Client: My target is a GUN4-like domain-containing protein from Hildenbrandiaceae, possibly just one domain of it. The site mixes aromatic side chains with charged groups and exposed backbone. How does a minibinder cover the greasy parts without leaving polar groups stranded?

Target sequence: MMIFFRKKVESLQKLTNSTCSVITVAQGSTIQKLSQNPIGGYDVILHFLLIRRKYKNCCASYVDGLIYEILAQQLSPRINSTLTKVFGSGVVLLKSQKNMDYQLLQSLLINKRFQEANMLTHRILCELSSLYCGRRSWLYFTDVLSLPITDLHTIDSLWRVHSLNKFGFSIQRKIWLSSNKNWSKMWKAIGWKTNHVFCRYPNDFYWNMDAPTGHLPLFNQLYGVQPLLALLKHKAWETYE

Starting binder: MTIEIKGVEVDEDNIEQMAYFNGVSEEELERIMAEEIEKAEEAGKEVDENDVNIRTVEALKKRK

A model of the two together, with the target as the first chain:
């Protein structure tokens, strides 16, 4: 216990001295191990979260989401009061170029209600593209190109942060690029195509963390690959971290 | 892999996906694509794969 705990605290102290917002796999593993020890472990990861979010003003990463989720479930008034005071409803900055309210999407993702979060994501994208007045419930590639950068960043951050980096449009883009932009390879890798057959909504998909990396959010492909291509090539991802 | 349909290059994965989700064979989809390209050419319009996909789905909706 003492030697184990001290080594973990020393590792986390090295993490908090970093000026970089990027989280490594080793840092994530250390935080997960500390979260399994309520004697002192919660205070260490709370301190890490507070320094990282308050002091550095960094974009949230999956470890921030993990720490928030673990700590928010505790019956400690001190911890819960601190989280509410510093973060309100969550660790992701909810920014919009169109006054969109992302609090419900955040709540659904914190609670791992991925199917509802997926449906809400689609509705938000349609509203952002001004299709709401046009009575369409899906996007042409031109509608996708017009989506605001800030909102795409907020949506993607929510999906990544509350899925251990498993889900998000930016994760799908990385997989598409690593597949040399081959659609069939990408669809197989993210689990949209299994045994040479496309998955059909909703029963063919995984709505939990057992899903393949990049599985969610879904995107309608009725009009072929062009709307998805527009999403993955969006300028939002060019300088995105 | 691309194929050419009436002078327009179309991705084969695009054809497979569109045919599947629109409930038609790939052969029927390609035929409808060819028809929509020809209609656009008769109207003096140039079309690319994006335009062909949109026209083709809209044509399929009218048949249903």
């Amino acid at each position: 216990m003492m030697i184990f705990f001290r080594k973990k605290v020393e590792s986390l102290q090295k993490l908090t001295n970093s000026t970089c917002s990027v989280i490594t796999v080793a840092q994530g593993s250390t935080i997960q191990k500390l979260s399994q020890n309520p004697i002192g472990g919660y205070d260490v990861i709370l301190h890490f979260l507070l320094i990282r979010r308050k002091y550095k003003n960094c974009c949230a990463s999956y470890v921030d989401g993990l720490i928030y989720e673990i700590l928010a479930q505790q019956l400690s008034p001190r911890i819960n009061s601190t989280l509410t005071k510093v973060f309100g409803s969550g660790v992701v900055l909810l920014k919009s170029q169109k006054n969109m309210d992302y609090q419900l999407l955040q709540s659904l993702l914190i609670n791992k209600r991925f199917q509802e979060a997926n449906m809400l994501t689609h509705r938000i994208l349609c509203e952002l593209s001004s299709l709401y007045c046009g009575r369409r419930s899906w996007l042409y590639f031109t509608d996708v190109l017009s989506l605001p950068i800030t909102d795409l960043h907020t949506i993607d951050s929510l999906w990544r942060v509350h899925s251990l980096n498993k889900f998000g449009f930016s994760i799908q883009r990385k997989i598409w690029l690593s597949s040399n932009k081959n659609w069939s390879k990408m669809w197989k890798a993210i689990g949209w195509k299994t045994n040479h057959v496309f998955c059909r909504y909703p029963n063919d998909f995984y709505w939990n963390m057992d899903a393949p990396t990049g599985h969610l959010p879904l995107f309608n492909q009725l009009y072929g690959v062009q709307p998805l291509l527009a999403l993955l090539k969006h300028k939002a991802w060019e300088t995105y971290e | 892999m691309t194929i050419e349909i009436k002078g327009v290059e179309v991705d084969e994965d695009n054809i497979e996906q569109m045919a599947y989700f629109n409930g038609v064979s790939e052969e029927e989809l390609e035929r409808i694509m060819a028809e929509e390209i020809e209609k656009a050419e008769e109207a003096g319009k140039e079309v690319d794969e994006n335009d062909v996909n949109i026209r083709t789905v809209e044509a399929l909706k009218k048949r249903k």

Consultant: Every structure and binding effect I describe is computed, not measured. The starting binder's helix 1 lies against the target's W183, W187, F198 and the stretch from Q221 to V225, while helix 3 meets Y140, F141, Y223 and Q226. The binder has 64 residues, so higher numbers always mean the target. Each candidate is compared with the working design, the best so far.

Client: If a candidate with E16V, Q17Y, N22E and I54L were built, would it beat the starting design?

Consultant: Probably not; it is predicted to fall far short, with no reliable placement on the target. Valine cannot keep E16's salt bridge to the target's K193, and tyrosine may crowd the space Q17 fills between W187 and F198. With the swaps made together, neither explanation is certain.

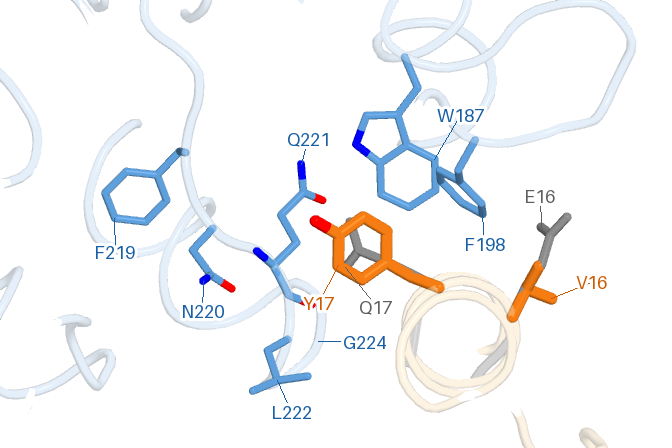
Q17Y and E16V, overlaid on the earlier pose near W187, F198 and Q221, with old side chains gray, new ones orange and target residues blue. Only one of the repeated predictions is pictured each time, with dashes for its possible hydrogen bonds; the description keeps to bonds found in a majority of the models.

Client: Is the effect of D13E, Q17F, N50A and I54L on affinity positive, negative or null?

Consultant: Strongly negative in the prediction, and the binding geometry is uncertain. The binder's D13 lies against W183 and W187 and hydrogen-bonds to S184, a fit that longer glutamate might spoil. Position 17 again receives a bulky ring.

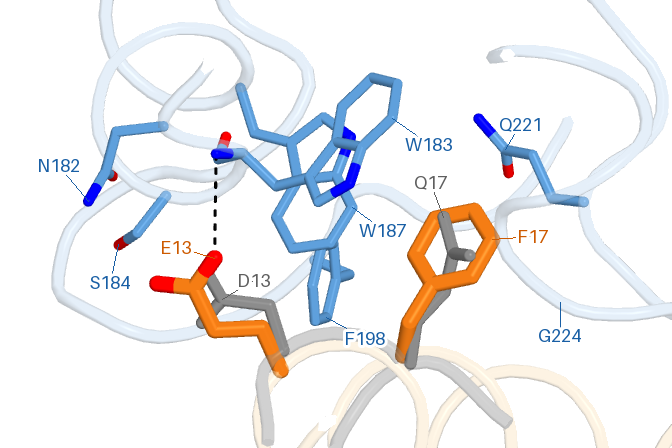
Q17F and D13E beside the target's W183, S184, W187 and F198.

Client: Is binding gained or reduced with Y20E, F21Y, I54R and E58R?

Consultant: Predicted binding is greatly reduced, and no dependable complex emerges. The binder's Y20 covers V197, F198 and R200, and I54 rests against Y140 and F141. Putting charges on those largely nonpolar surfaces is a plausible cost.

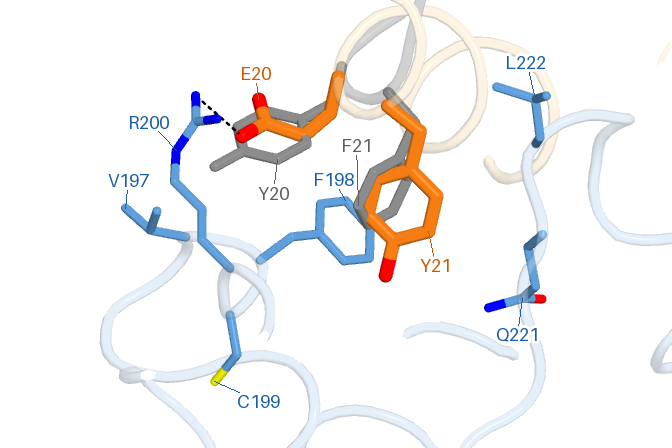
Y20E and F21Y near the target's V197, F198 and R200.

Client: Would D13E, M18A, Y20W and E58F beat the working design?

Consultant: Probably not; the candidate is computed to be far weaker and cannot be placed with confidence. Alanine removes most of the side chain that meets the target's Y223 and G224, and phenylalanine cannot make E58's hydrogen bonds to Y140 and Y223.

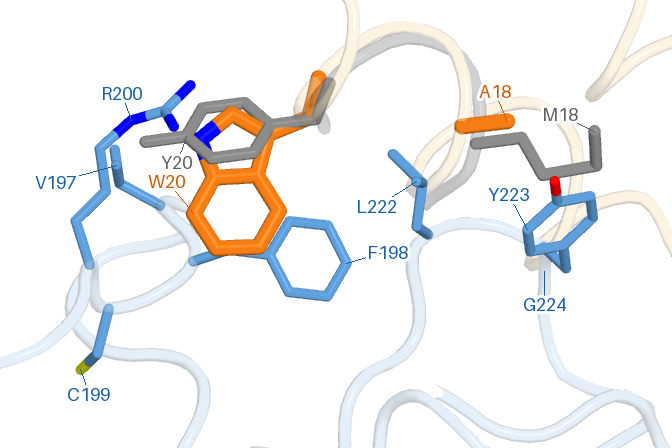
Y20W and M18A, overlaid on the earlier pose near F198, R200 and Y223.

Client: What is the effect on affinity of N50H, N53S and K61M?

Consultant: Strongly negative, as modelled. The binder's H50 keeps asparagine's contacts with F141 and Q226, S53 only grazes the target, and M61 trades a hydrogen bond to Y223 for contact with W138 and L222. Hydrogen bonds from D13 to S184 and E58 to Y223 also disappear, as does M18's contact with G224. Those losses may add up.

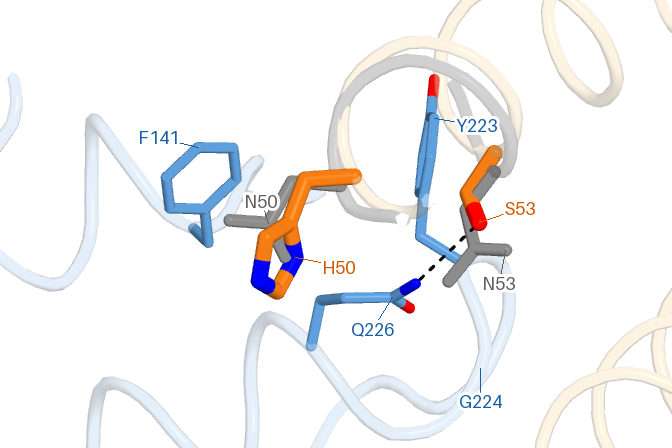
N50H and N53S beside the target's F141, Y223 and Q226.

Client: Do M18L, F21N and N50H gain binding or reduce it?

Consultant: They reduce it sharply in the prediction, leaving no trustworthy arrangement. Asparagine gives up the ring that the binder's F21 sets against F198, and leucine reshapes the contact with Y223 and G224, but I cannot single out a cause.

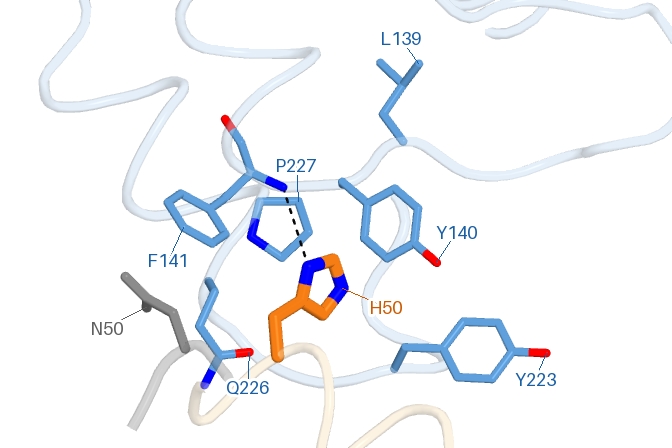
N50H near the target's Y140, F141 and Q226.

Client: Would a candidate with Y20F, F21N and N50H bind better than the working design?

Consultant: Most likely, yes; it is predicted to improve and becomes the working design. The binder's F20 gives up tyrosine's hydrogen bonds but lies along F198, C199 and R200. N21 touches L222 instead of F198, and H50 stays against F141 and Q226. Q17 gains contact with V225 and now hydrogen-bonds to Q221's backbone, while D13 touches S184 without its hydrogen bond.

The previous candidate also has F21N and N50H, so the difference lies in adding Y20F, keeping M18, or both. Perhaps a plain ring settles better on this patch.

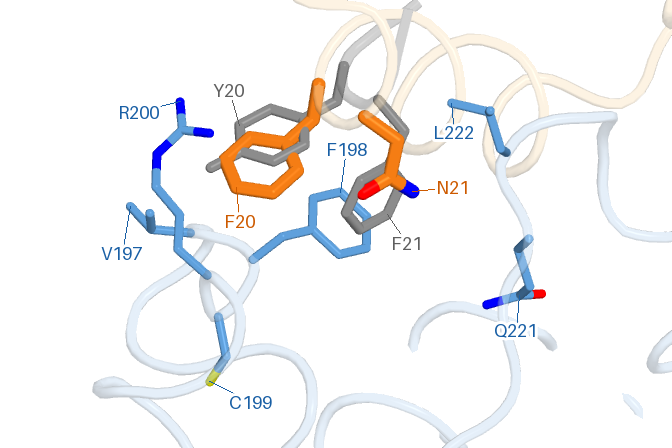
Y20F and F21N beside the target's F198, C199, R200 and L222.

Client: From there, are F20E, E49K, H50Y and N53E positive, negative or null for affinity?

Consultant: Heavily negative by computation, with no settled binding mode. Glutamate at binder position 20 again removes the ring from F198, and the nearby positive R200 apparently offers no rescue. N53E also alters a side chain that now hydrogen-bonds to Q226.

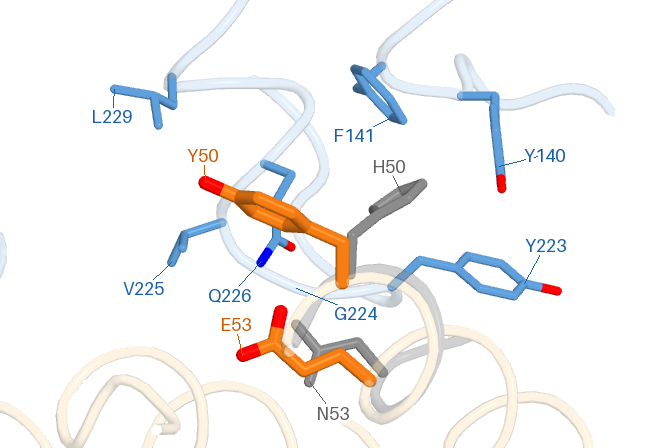
H50Y and N53E, overlaid on the earlier pose near F141, Y223 and Q226.

Client: Is binding gained or reduced with N14H, Q17S and E58F?

Consultant: Much reduced, the prediction says, and the docking is unreliable. The binder's N14 hydrogen-bonds to the backbone of V225, which histidine may not reproduce. Serine is probably too short to fill Q17's place among W187, F198 and Q221.

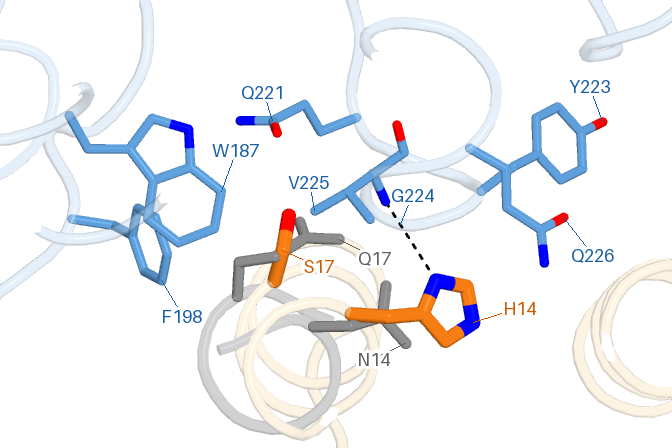
Q17S and N14H near the target's W187, F198 and V225.

Client: Would D11F, Q17T, F20V and E49P outdo the working design?

Consultant: Probably not; expect far weaker binding, with no convincing fit. Threonine and valine are short, branched near the backbone and less suited to helices, so they may leave the target's W187 and F198 poorly covered. Proline could also disturb helix 3.

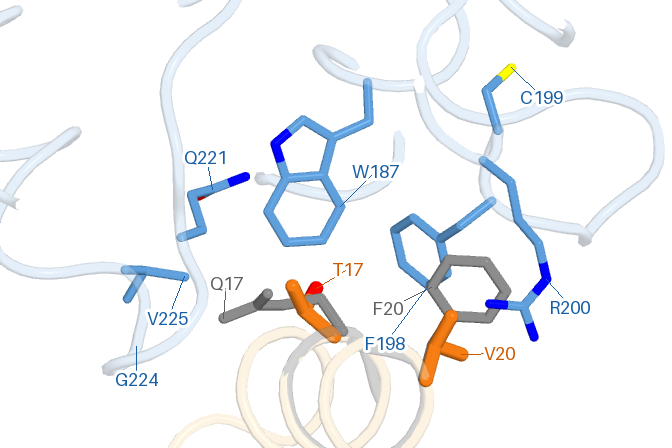
Q17T and F20V, overlaid on the earlier pose near W187, F198 and R200.

Client: Which way do N21L, E49M, I54L and K61A move affinity?

Consultant: Far into the negative, as predicted, without a credible complex. The binder's N21 touches L222, I54 touches Y140, and K61 hydrogen-bonds to Y223. Alanine loses that bond, yet leucine looks reasonable at the other two positions, so the contacts don't explain so large a drop.

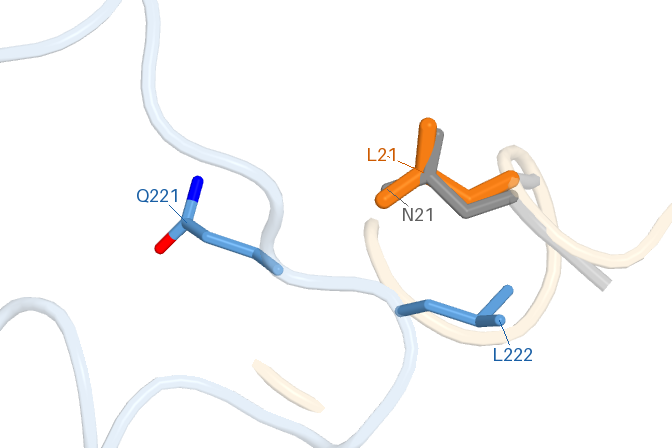
N21L, overlaid on the earlier pose beside the target's Q221 and L222.

Client: Is binding gained or reduced with Q17P, M18L, F20H and N21Y?

Consultant: Modelled binding is greatly reduced, and the binder's position is unclear. Proline lacks the backbone hydrogen a helix needs, and here it lands in the part of helix 1 facing W187 and F198. Histidine also makes the ring at position 20 smaller and more polar.

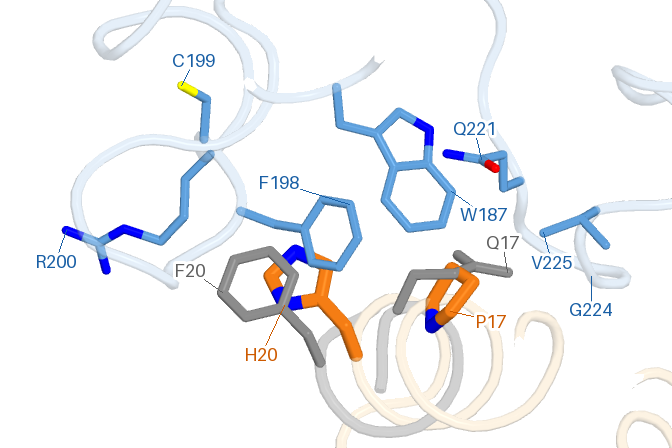
Q17P and F20H near the target's W187, F198 and R200.

Client: If built, would M18I, E49R and E58I beat the working design?

Consultant: Probably not; the candidate is predicted to lag far behind, with its placement unresolved. Isoleucine's early branch may fit poorly where the binder's M18 meets Y223 and G224, and E58I removes a hydrogen bond to Y223. E49 only brushes Q226, so its part is unclear.

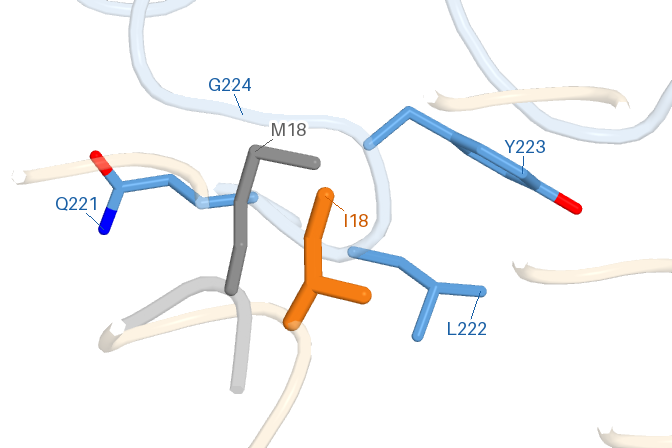
M18I beside the target's L222, Y223 and G224.

Client: Are N14D, F20H, E49A and V57I positive, negative or null?

Consultant: Strongly negative for computed affinity, and no firm pose appears. Unlike the binder's N14, aspartate cannot donate a side-chain hydrogen bond, which could matter at the V225 backbone. Histidine again replaces F20, and isoleucine adds bulk where V57 meets Y223.

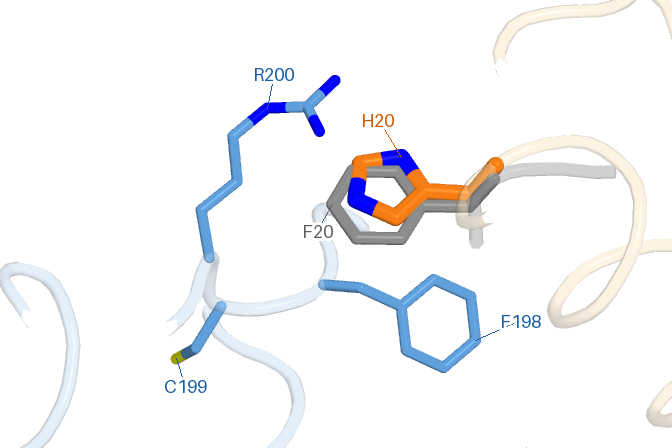
F20H, overlaid on the earlier pose near F198, C199 and R200.

Client: Do Q17L, M18L, D48N and K61M gain binding or reduce it?

Consultant: Predicted binding gains greatly, and this becomes the working design. The binder's L17 gives up a hydrogen bond to Q221's backbone but nestles among W187, F198, Q221 and G224, where a medium nonpolar side chain plausibly suits the rings. L18 keeps the contacts with Y223 and G224. N48 hydrogen-bonds to Y140, where D48 has no steady contact. M61 loses lysine's bond to Y223 but removes a positive charge near the target's R136.

Elsewhere, F20 reaches V197, E49 leans on Q226 and H50 bonds to F141's backbone, while N22 and E58 lose hydrogen bonds. No swap earns the credit alone, and M18L and K61M both appear in earlier weak candidates, so context seems to matter.

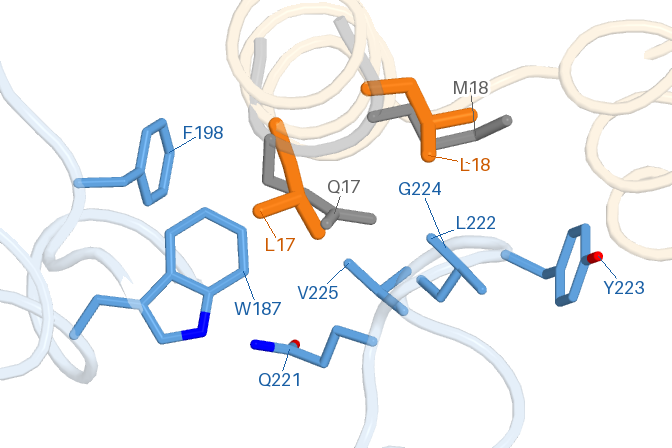
Q17L and M18L among the target's W187, F198, Y223 and G224.

Client: Would N14R, L17E, N53Q and I54T improve on that?

Consultant: Probably not; the prediction is far worse, with no secure docking. Glutamate puts a charge between the target's W187 and F198, and threonine shrinks I54's contact surface for W138, Y140 and Y223. The longer side chains at 14 and 53 may overshoot the asparagines' hydrogen-bond partners.

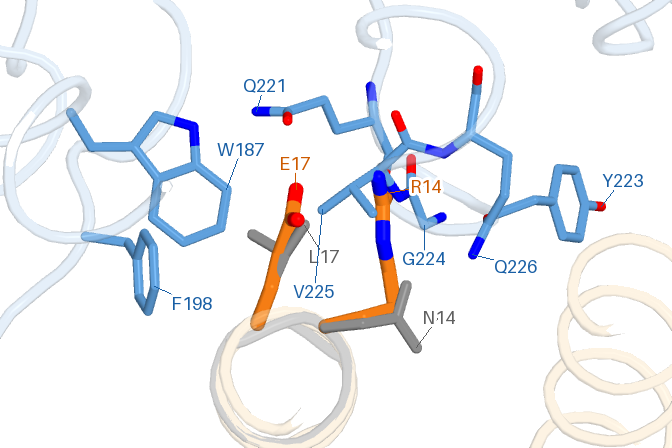
L17E and N14R, overlaid on the earlier pose near W187, F198 and V225.

Client: Which design comes out best overall?

Consultant: The one carrying Q17L, M18L, Y20F, F21N, D48N, N50H and K61M. It is predicted to bind far better than the start, with a confidently modelled interface.

Final binder: MTIEIKGVEVDEDNIELLAFNNGVSEEELERIMAEEIEKAEEAGKEVNEHDVNIRTVEALMKRK

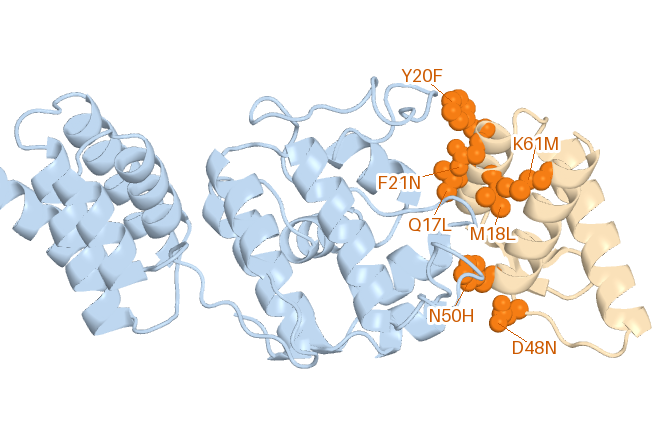
The whole final complex, with the target pale blue, the binder pale orange and side chains that differ from the start as orange spheres.

Client: So what does this target want from a binder?

Consultant: The predictions favor nonpolar side chains at the center of the binder's helix 1: leucine at 17 against W187 and F198, leucine at 18 against Y223 and G224, and phenylalanine at 20 over V197, F198 and R200. Around them, D13 and N14 hydrogen-bond to the backbones of S184 and V225, and E16 pairs with K193.

On helix 3, they favor H50 among Y140, F141 and Q226, with nonpolar I54 and V57 against Y223. Polar partners complete that side: N48 and D51 for Y140, E49 and N53 for Q226, and N53 for Y223's backbone too.

They disfavor candidates with charge at 17, 20 or 54, rings or short side chains at 17, proline in the helices, or replacements for N14 and N53. Because the swaps always come in groups, each of these warnings is an inference.